A nanobody against a CENP-V/GFA domain-containing protein

A leucine on a helical stretch of the target lies amid the side chains of the starting nanobody, in a site made of nonpolar residues fringed by lysines and arginines. The target is a CENP-V/GFA domain-containing protein from Erythrobacteraceae. All structures and binding effects described here are computed, not measured.

Target sequence: MTQDLAISCSCGTVTGTLHDVGPDEGDRLVCYCSDCRDFIRVLGRAGDVLDDHGGNSVYQTRVAKLELHTGADMLSTLHMTDKPTTRWYASCCNTPFFNTLARAKPPFLSVNTACCDKSRVDAVLGPPKGQFLAEEAEPPIENPKTVSMFKLARGFIPRLLRDVISGDWKKSPLFDPETKEPIASPRRVSPEERATLGEA

Starting nanobody: QVQLQESGGGLVQPGGSLRLSCAASGSLSIFNVMGWYRQVPGKERELVATITAAGIPVFADSARGRFTISRGNAKNTVYLQMNNLKPEDTAVYYCWSMDFFRNPEETWGQGTQVTVSS

Structure prediction before any mutation:
């Protein structure tokens, strides 16, 4: 069963909908990757977004599921490293929204559930399938319920391939339809800026 | 960077079969997809079949039922088995690879001609 799920930033300026999502249309997981954690620290949102072990609750899906309703001009992007991962947030209140690749193709979308309707997210998306990169957790997790990248890729790559085949990857509100570039130019977080994160 | 080399094209009669091979040199990630596009002169390349690193095939409608795709034991070689060939299958067939977290994402082979005689 699939349902629509509302998304919004904390102040209400940026709004959208994830269409026809559910446990079989994507993969909900908790990610303990240090790059993902430090993204949230840059935003100053570690206290209410990260769990007790420094993890992010995310839902991996396809950009074609996303519709933006208001406030798209408040979306900003950054890179935490030299990797092509593009991290999206609402600059008005620093709510984390998405991680994508650098380009529209392939149309990978990871949604931070911090932007999802709290009253419905668990019922619509189901429970996390596991803890990804749990060895990077801070503090460490005892006996983590791990999920491997190989197992996750078995699910999401065929979904993305179907979009590549059908042309649905072109239906993206995050990438310019002419240039195929992100609608906001990423800022690069310097190694010096990153080194100040997590001082506590 | 991945490099792709096709082989196995040629001339075949309608109703016949061909097996295309594509060998990848270089390192392939668990996010790699390999597959085949084809191109008739004057038209854009069209996807025929793909296979994930895990061995999951995804086909275009035109290939479903007649074509199969597989990876070799070392996963660096991909095979397209084409059965019950028709004149409209005549095209240059390009091996194609995509890695979802590499830059650039797509790599192309040089192409191999498949001709189905009329």
């Amino acid at each position: 069963m699939t349902q629509d799920l509302a998304i919004s930033c904390s102040c209400g300026t940026v709004t959208g909908t994830l269409h026809d999502v559910g446990p079989d249309e994507g993969d909900r997981l908790v990610c303990y990757c240090s790059d993902c954690r430090d993204f949230i620290r840059v935003l100053g949102r570690a206290g209410d977004v990260l769990d007790d072990h420094g993890g992010n609750s995310v839902y991996q899906t396809r950009v074609a599921k996303l519709e933006l309703h208001t406030g798209a001009d408040m979306l900003s992007t950054l890179h935490m490293t030299d990797k092509p991962t593009t991290r999206w947030y609402a600059s008005c209140c620093n709510t984390p929204f998405f991680n994508t690749l650098a380009r529209a193709k392939p149309p990978f979308l990871s949604v931070n559930t911090a932007c999802c309707d709290k009253s419905r997210v668990d019922a619509v998306l189901g429970p996390p399938k596991g803890q990804f990169l749990a060895e990077e957790a801070e503090p460490p997790i005892e006996n983590p319920k791990t999920v491997s990248m190989f197992k996750l890729a078995r699910g999401f790559i065929p979904r993305l391939l179907r979009d590549v085949i059908s042309g649905d990857w072109k239906k993206s509100p995050l990438f310019d339809p002419e240039t195929k570039e992100p609608i906001a130019s990423p800022r690069r977080v310097s190694p010096e800026e990153r080194a100040t994160l997590g001082e506590a | 960077q991945v490099q792709l080399q096709e082989s196995g094209g040629g001339l075949v009669q309608p109703g016949g079969s061909l097996r295309l091979s594509c060998a990848a040199s270089g390192s392939l990630s668990i996010f790699n997809v390999m597959g085949w596009y084809r191109q008739v002169p004057g038209k854009e390349r069209e996807l025929v079949a793909t296979i994930t690193a895990a061995g999951i095939p995804v086909f275009a409608d035109s290939a479903r039922g007649r074509f199969t795709i597989s990876r070799g034991n070392a996963k660096n070689t991909v095979y397209l088995q084409m059965n019950n060939l028709k004149p409209e299958d005549t095209a240059v067939y390009y091996c194609w690879s995509m890695d979802f977290f590499r830059n650039p994402e797509e790599t192309w082979g040089q192409g191999t001609q498949v001709t189905v005689s009329s």

Residues are numbered sequentially along each chain, not by an antibody scheme. Every substitution is in the nanobody, and each variant is compared with the baseline, the best design up to that point.

1. Thr50Val/Phe100Tyr changes two binder loops. Thr50, in CDR2, grazes the target's Leu161, while Phe100, in CDR3, rests against target Pro106, Ile157 and Leu160. The variant is predicted to bind much more weakly, and no reliable binding pose emerges. A tyrosine hydroxyl may be costly to bury among nonpolar groups, but the effects of the two substitutions cannot be separated.

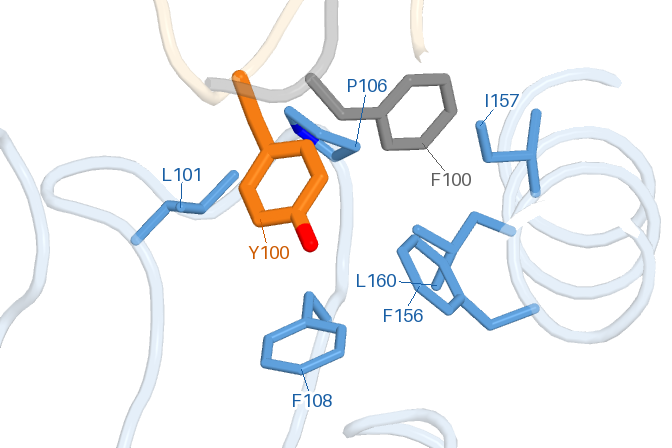
Phe100Tyr is shown near target Pro106, Ile157 and Leu160, with the old side chain gray, the new one orange and target residues blue. These views use one predicted model apiece and draw its polar contacts as dashes; the description keeps to bonds found in a majority of the models.

2. Thr50Ser removes a methyl group from the residue that grazes target Leu161. This is predicted to strengthen binding. Although smaller, serine sits more fully against Leu161, perhaps because losing the branch lets the surfaces settle closer. Ser50 enters the baseline.

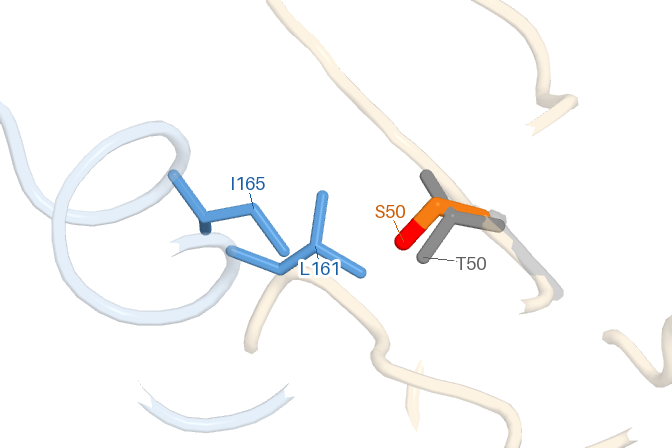
Thr50Ser is shown with target Leu161 and Ile165.

3. Ala54Leu enlarges a CDR2 residue lying against target Phe150 and Arg154. Predicted binding is essentially unchanged. Leucine meets the same partners, which suggests that the position has spare room but little more to offer. Ala54 stays.

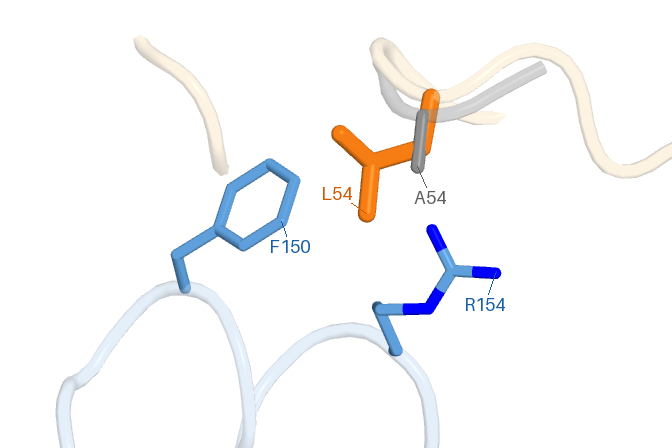
Ala54Leu is shown with target Phe150 and Arg154.

4. Phe101Leu/Glu106Tyr alters CDR3, where Phe101 contacts target Leu101 and Phe156, and Glu106 forms a salt bridge with target Lys105. The pair is predicted to weaken binding. The new leucine only brushes target Pro84, and the tyrosine only brushes Lys105 and Val164. The hydrogen bond from binder Tyr37 to Lys105 also disappears. Lost aromatic packing, lost charge pairing or both could be responsible.

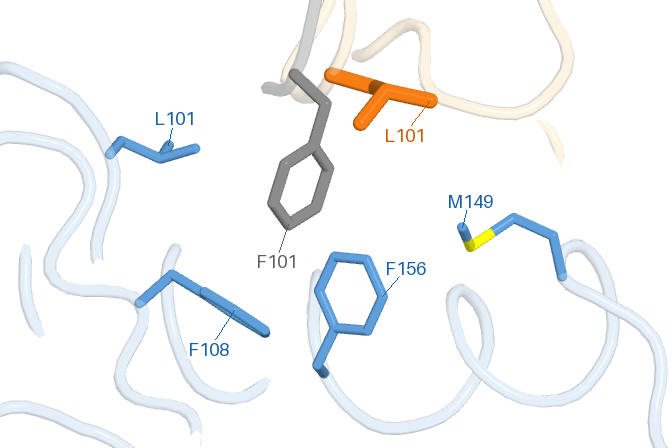
Phe101Leu is shown with target Leu101, Phe108, Met149 and Phe156.

5. Thr52Arg puts a long, positive side chain in CDR2, where threonine lies against target Ile157 and Pro158. The variant is predicted to bind much more weakly. Arginine keeps only Pro158, and nearby binder residues Ala54 and Ile56 lose contacts, although CDR3 gains some. Its bulk, or its charge near target Arg154, probably unsettles CDR2.

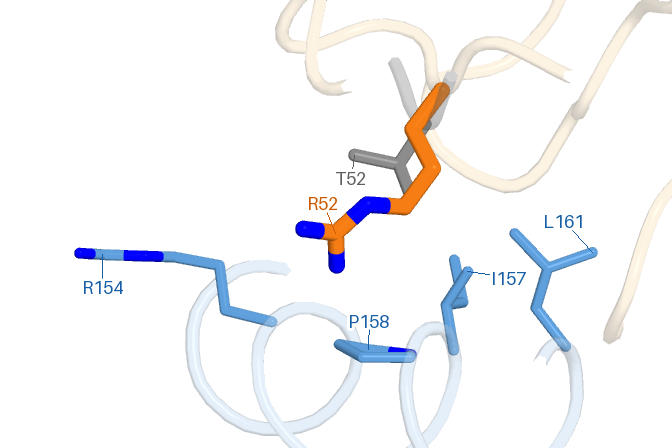
Thr52Arg is shown with target Arg154, Ile157, Pro158 and Leu161.

6. Ile56Glu introduces a negative charge where CDR2 meets target Arg154 and Pro158. Weaker binding is predicted. Glutamate makes no salt bridge with the arginine and scarcely reaches either partner. Binder Ala54 also loses target Phe150, and binder Phe101 loses target Leu101. Position 56 seems better served by nonpolar surface than by an opposite charge.

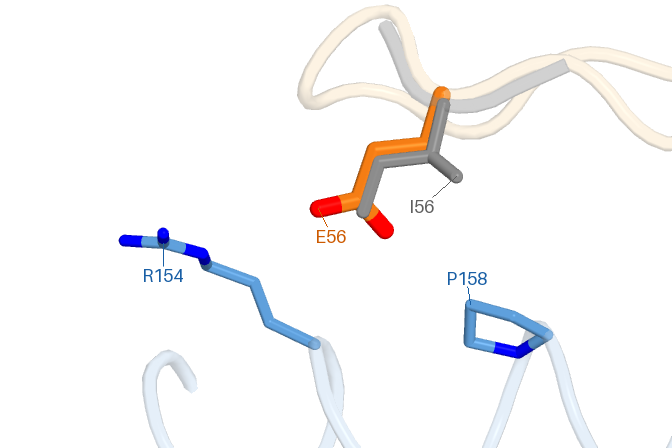
Ile56Glu is shown with target Arg154 and Pro158.

7. Phe100Ser exchanges the ring that contacts target Pro106, Ile157 and Leu160 for a small polar group. This is predicted to weaken binding greatly, and the model finds no dependable pose. Because the substitution is made alone, it shows how much depends on position 100. Serine presumably leaves the nonpolar patch uncovered.

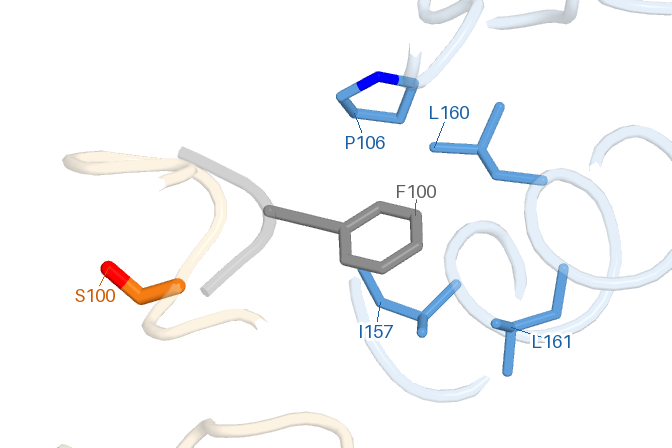
Phe100Ser, laid onto the earlier design's pose, is shown with target Pro106, Ile157, Leu160 and Leu161.

8. Phe59Met replaces a CDR2 ring that only skims target Ile165. The variant is predicted to bind about as tightly as the baseline. Methionine makes the same glancing contact, as befits a position at the edge of the interface. Phe59 stays.

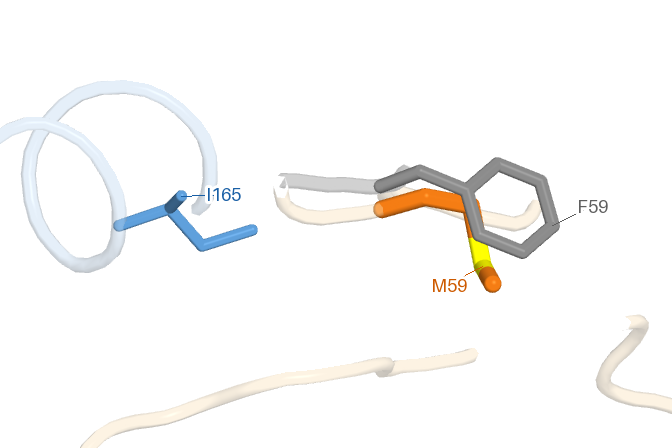
Phe59Met is shown with target Ile165.

9. Ile56Phe/Phe59Leu changes both the isoleucine against target Arg154 and Pro158 and the ring near target Ile165. Predicted binding hardly moves. Phe56 keeps Pro158 but not Arg154, and Leu59 still skims Ile165. Unless their effects cancel, both positions appear to accept other nonpolar shapes. Neither substitution is kept.

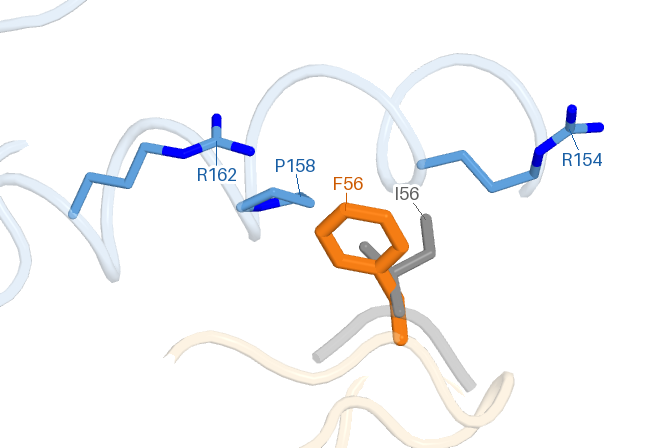
Ile56Phe is shown with target Arg154, Pro158 and Arg162.

10. Ile56Leu/Phe100Tyr reshapes the side chain beside target Arg154 and Pro158 and adds a hydroxyl to the ring on target Pro106, Ile157 and Leu160. Much weaker binding is predicted, with no credible pose. Position 56 has just accommodated phenylalanine, so tyrosine is the likelier cause, though it is not isolated.

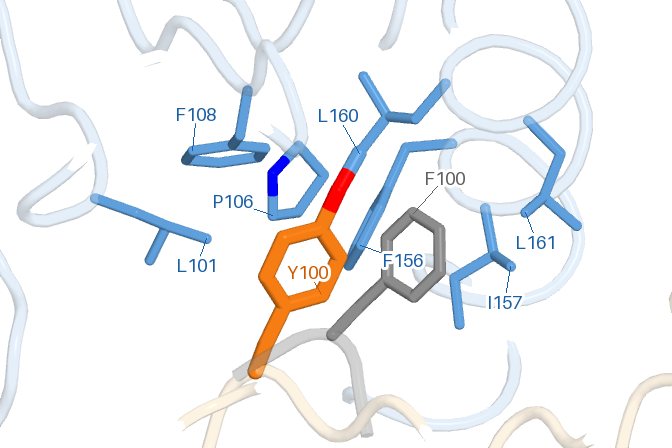
Phe100Tyr is shown among target Pro106, Phe108, Phe156, Ile157, Leu160 and Leu161.

11. Thr52Trp/Pro104Thr replaces the threonine against target Ile157 and Pro158, together with a CDR3 proline that just reaches target Arg103. The variant is predicted to bind more tightly. Trp52 spreads across target Phe150, Ala153, Arg154 and Ile157, while Thr104 settles against target Leu101 and Pro106. Binder Ile56 loses Arg154, and binder Trp96 loses target Leu161. Either new side chain could account for the gain, and both enter the baseline.

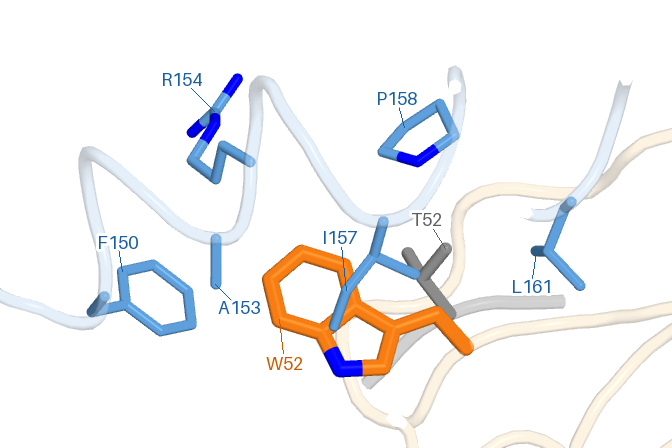
Thr52Trp is shown with target Phe150, Ala153, Arg154, Ile157, Pro158 and Leu161.

12. Met98Tyr places a ring in CDR3, where methionine now lies along target Lys105 and Pro106. The substitution is predicted to weaken binding sharply. Tyrosine retains only Pro106. Binder Trp96 regains target Leu161, but binder Phe101 loses target Phe108 and Thr104 loses Pro106. A rigid ring probably fits this target loop less well than a flexible chain and disturbs its neighbors.

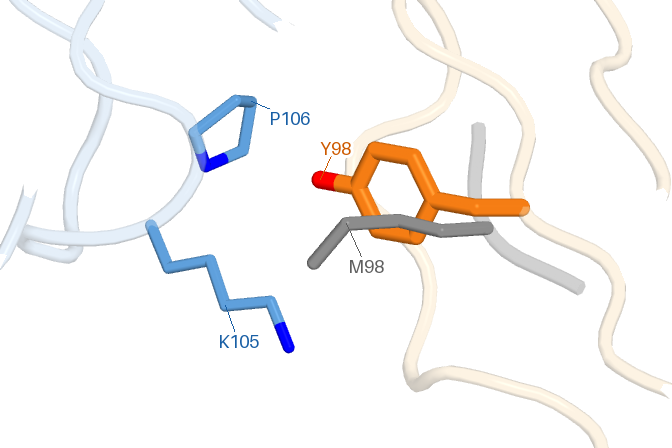
Met98Tyr is shown with target Lys105 and Pro106.

13. Ser50His/Phe100Tyr enlarges the serine against target Leu161 and modifies the ring that now contacts target Pro106, Leu160, Leu161 and Val164. The variant is predicted to bind far more weakly and has no trustworthy pose. Histidine may crowd Leu161. However, Tyr100 has now given this result with three different companions, which points to its hydroxyl.

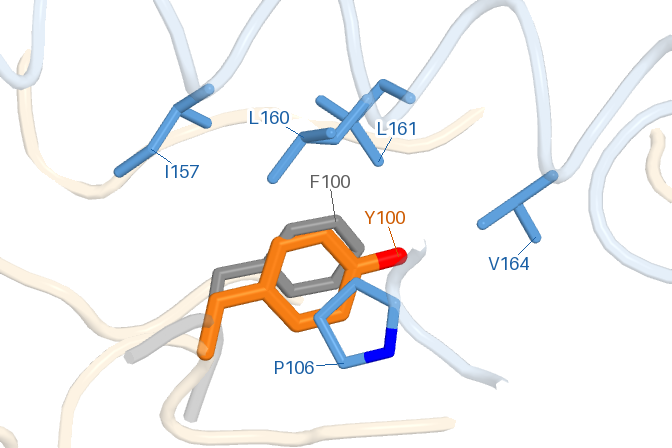
Phe100Tyr, laid onto the earlier design's pose, is shown with target Pro106, Ile157, Leu160, Leu161 and Val164.

14. Phe31Val/Phe100Ile trades two rings for branched side chains. Phe31, in CDR1, contacts target Met149 and Ala153, and Phe100 covers target Pro106, Leu160, Leu161 and Val164. Together they are predicted to weaken binding greatly. Val31 meets Met149 and Ile157, while Ile100 reaches only Pro106 and Ile157. Binder Asn103 gains packing on target Leu101 and hydrogen bonds to the backbone of target Arg103 and Lys105, but binder Met98 and Thr104 lose contacts. The new bonds apparently cannot offset the lost packing, though neither substitution can be blamed alone.

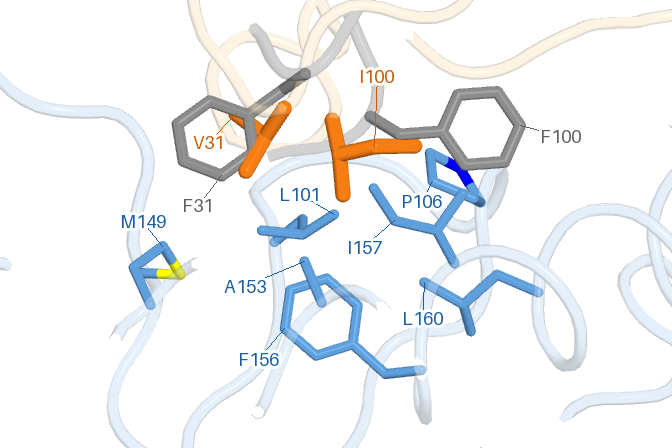
Phe100Ile and Phe31Val are shown with target Pro106, Met149, Ala153, Phe156, Ile157 and Leu160.

15. Trp52Thr restores the original residue in place of the ring spanning target Phe150, Ala153, Arg154 and Ile157. The variant is predicted to bind more tightly and becomes the baseline. Threonine returns to Ile157 and Pro158, while binder Ile30, Phe31 and Ala54 gain contact with target Met149, Ile157 and Arg154, respectively. Tryptophan may have been holding these neighbors away. This variant also isolates Pro104Thr, which now appears to be the source of the gain in variant 11.

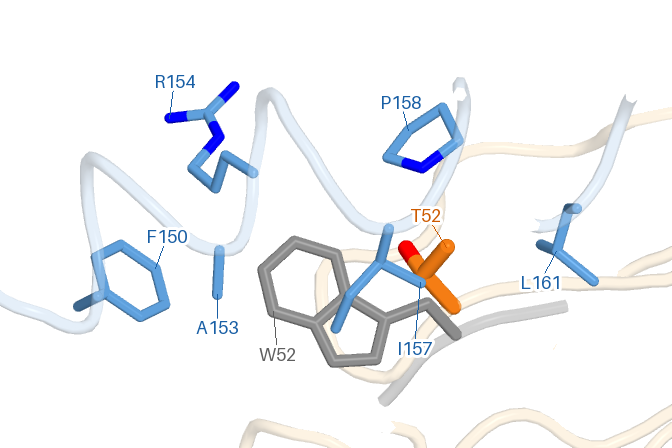
Trp52Thr is shown with target Phe150, Ala153, Arg154, Ile157, Pro158 and Leu161.

The best design overall is variant 15, which differs from the start by Thr50Ser/Pro104Thr. It is predicted to bind much more tightly than the starting nanobody, with a confidently modelled interface in which Thr104 also hydrogen-bonds to target Arg103.

Final nanobody: QVQLQESGGGLVQPGGSLRLSCAASGSLSIFNVMGWYRQVPGKERELVASITAAGIPVFADSARGRFTISRGNAKNTVYLQMNNLKPEDTAVYYCWSMDFFRNTEETWGQGTQVTVSS

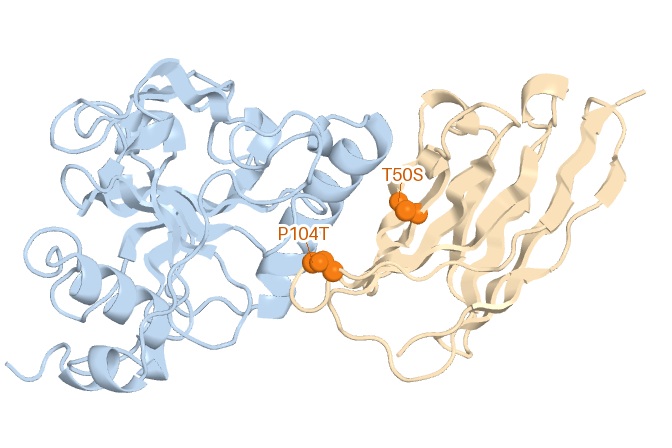
The final complex is shown with the target pale blue, the binder pale orange and the side chains that differ from the start as orange spheres.

The predictions favor a binder that covers the target's nonpolar helical surface and the adjacent loop together. Binder Phe100 bridges the two, contacting target Pro106, Ile157, Leu160, Leu161 and Val164, and every variant that replaces it fares much worse. Binder Phe31 and Phe101 extend the aromatic cover over target Met149 and Phe156, although each is tested only in a pair. Along the target loop, the preferred binder residues are a flexible Met98, a compact, hydrogen-bonding Thr104 and an acidic Glu106 opposite target Lys105, the last also tested only in a pair.

In CDR2, the predictions favor small side chains close to the helix: serine at 50 against target Leu161, and threonine at 52 against Ile157 and Pro158. Position 56 suits a nonpolar residue, while 54 and 59 tolerate the nonpolar alternatives tried. They argue against a hydroxyl at 100, tyrosine at 98, bulk or positive charge at 52, and glutamate at 56.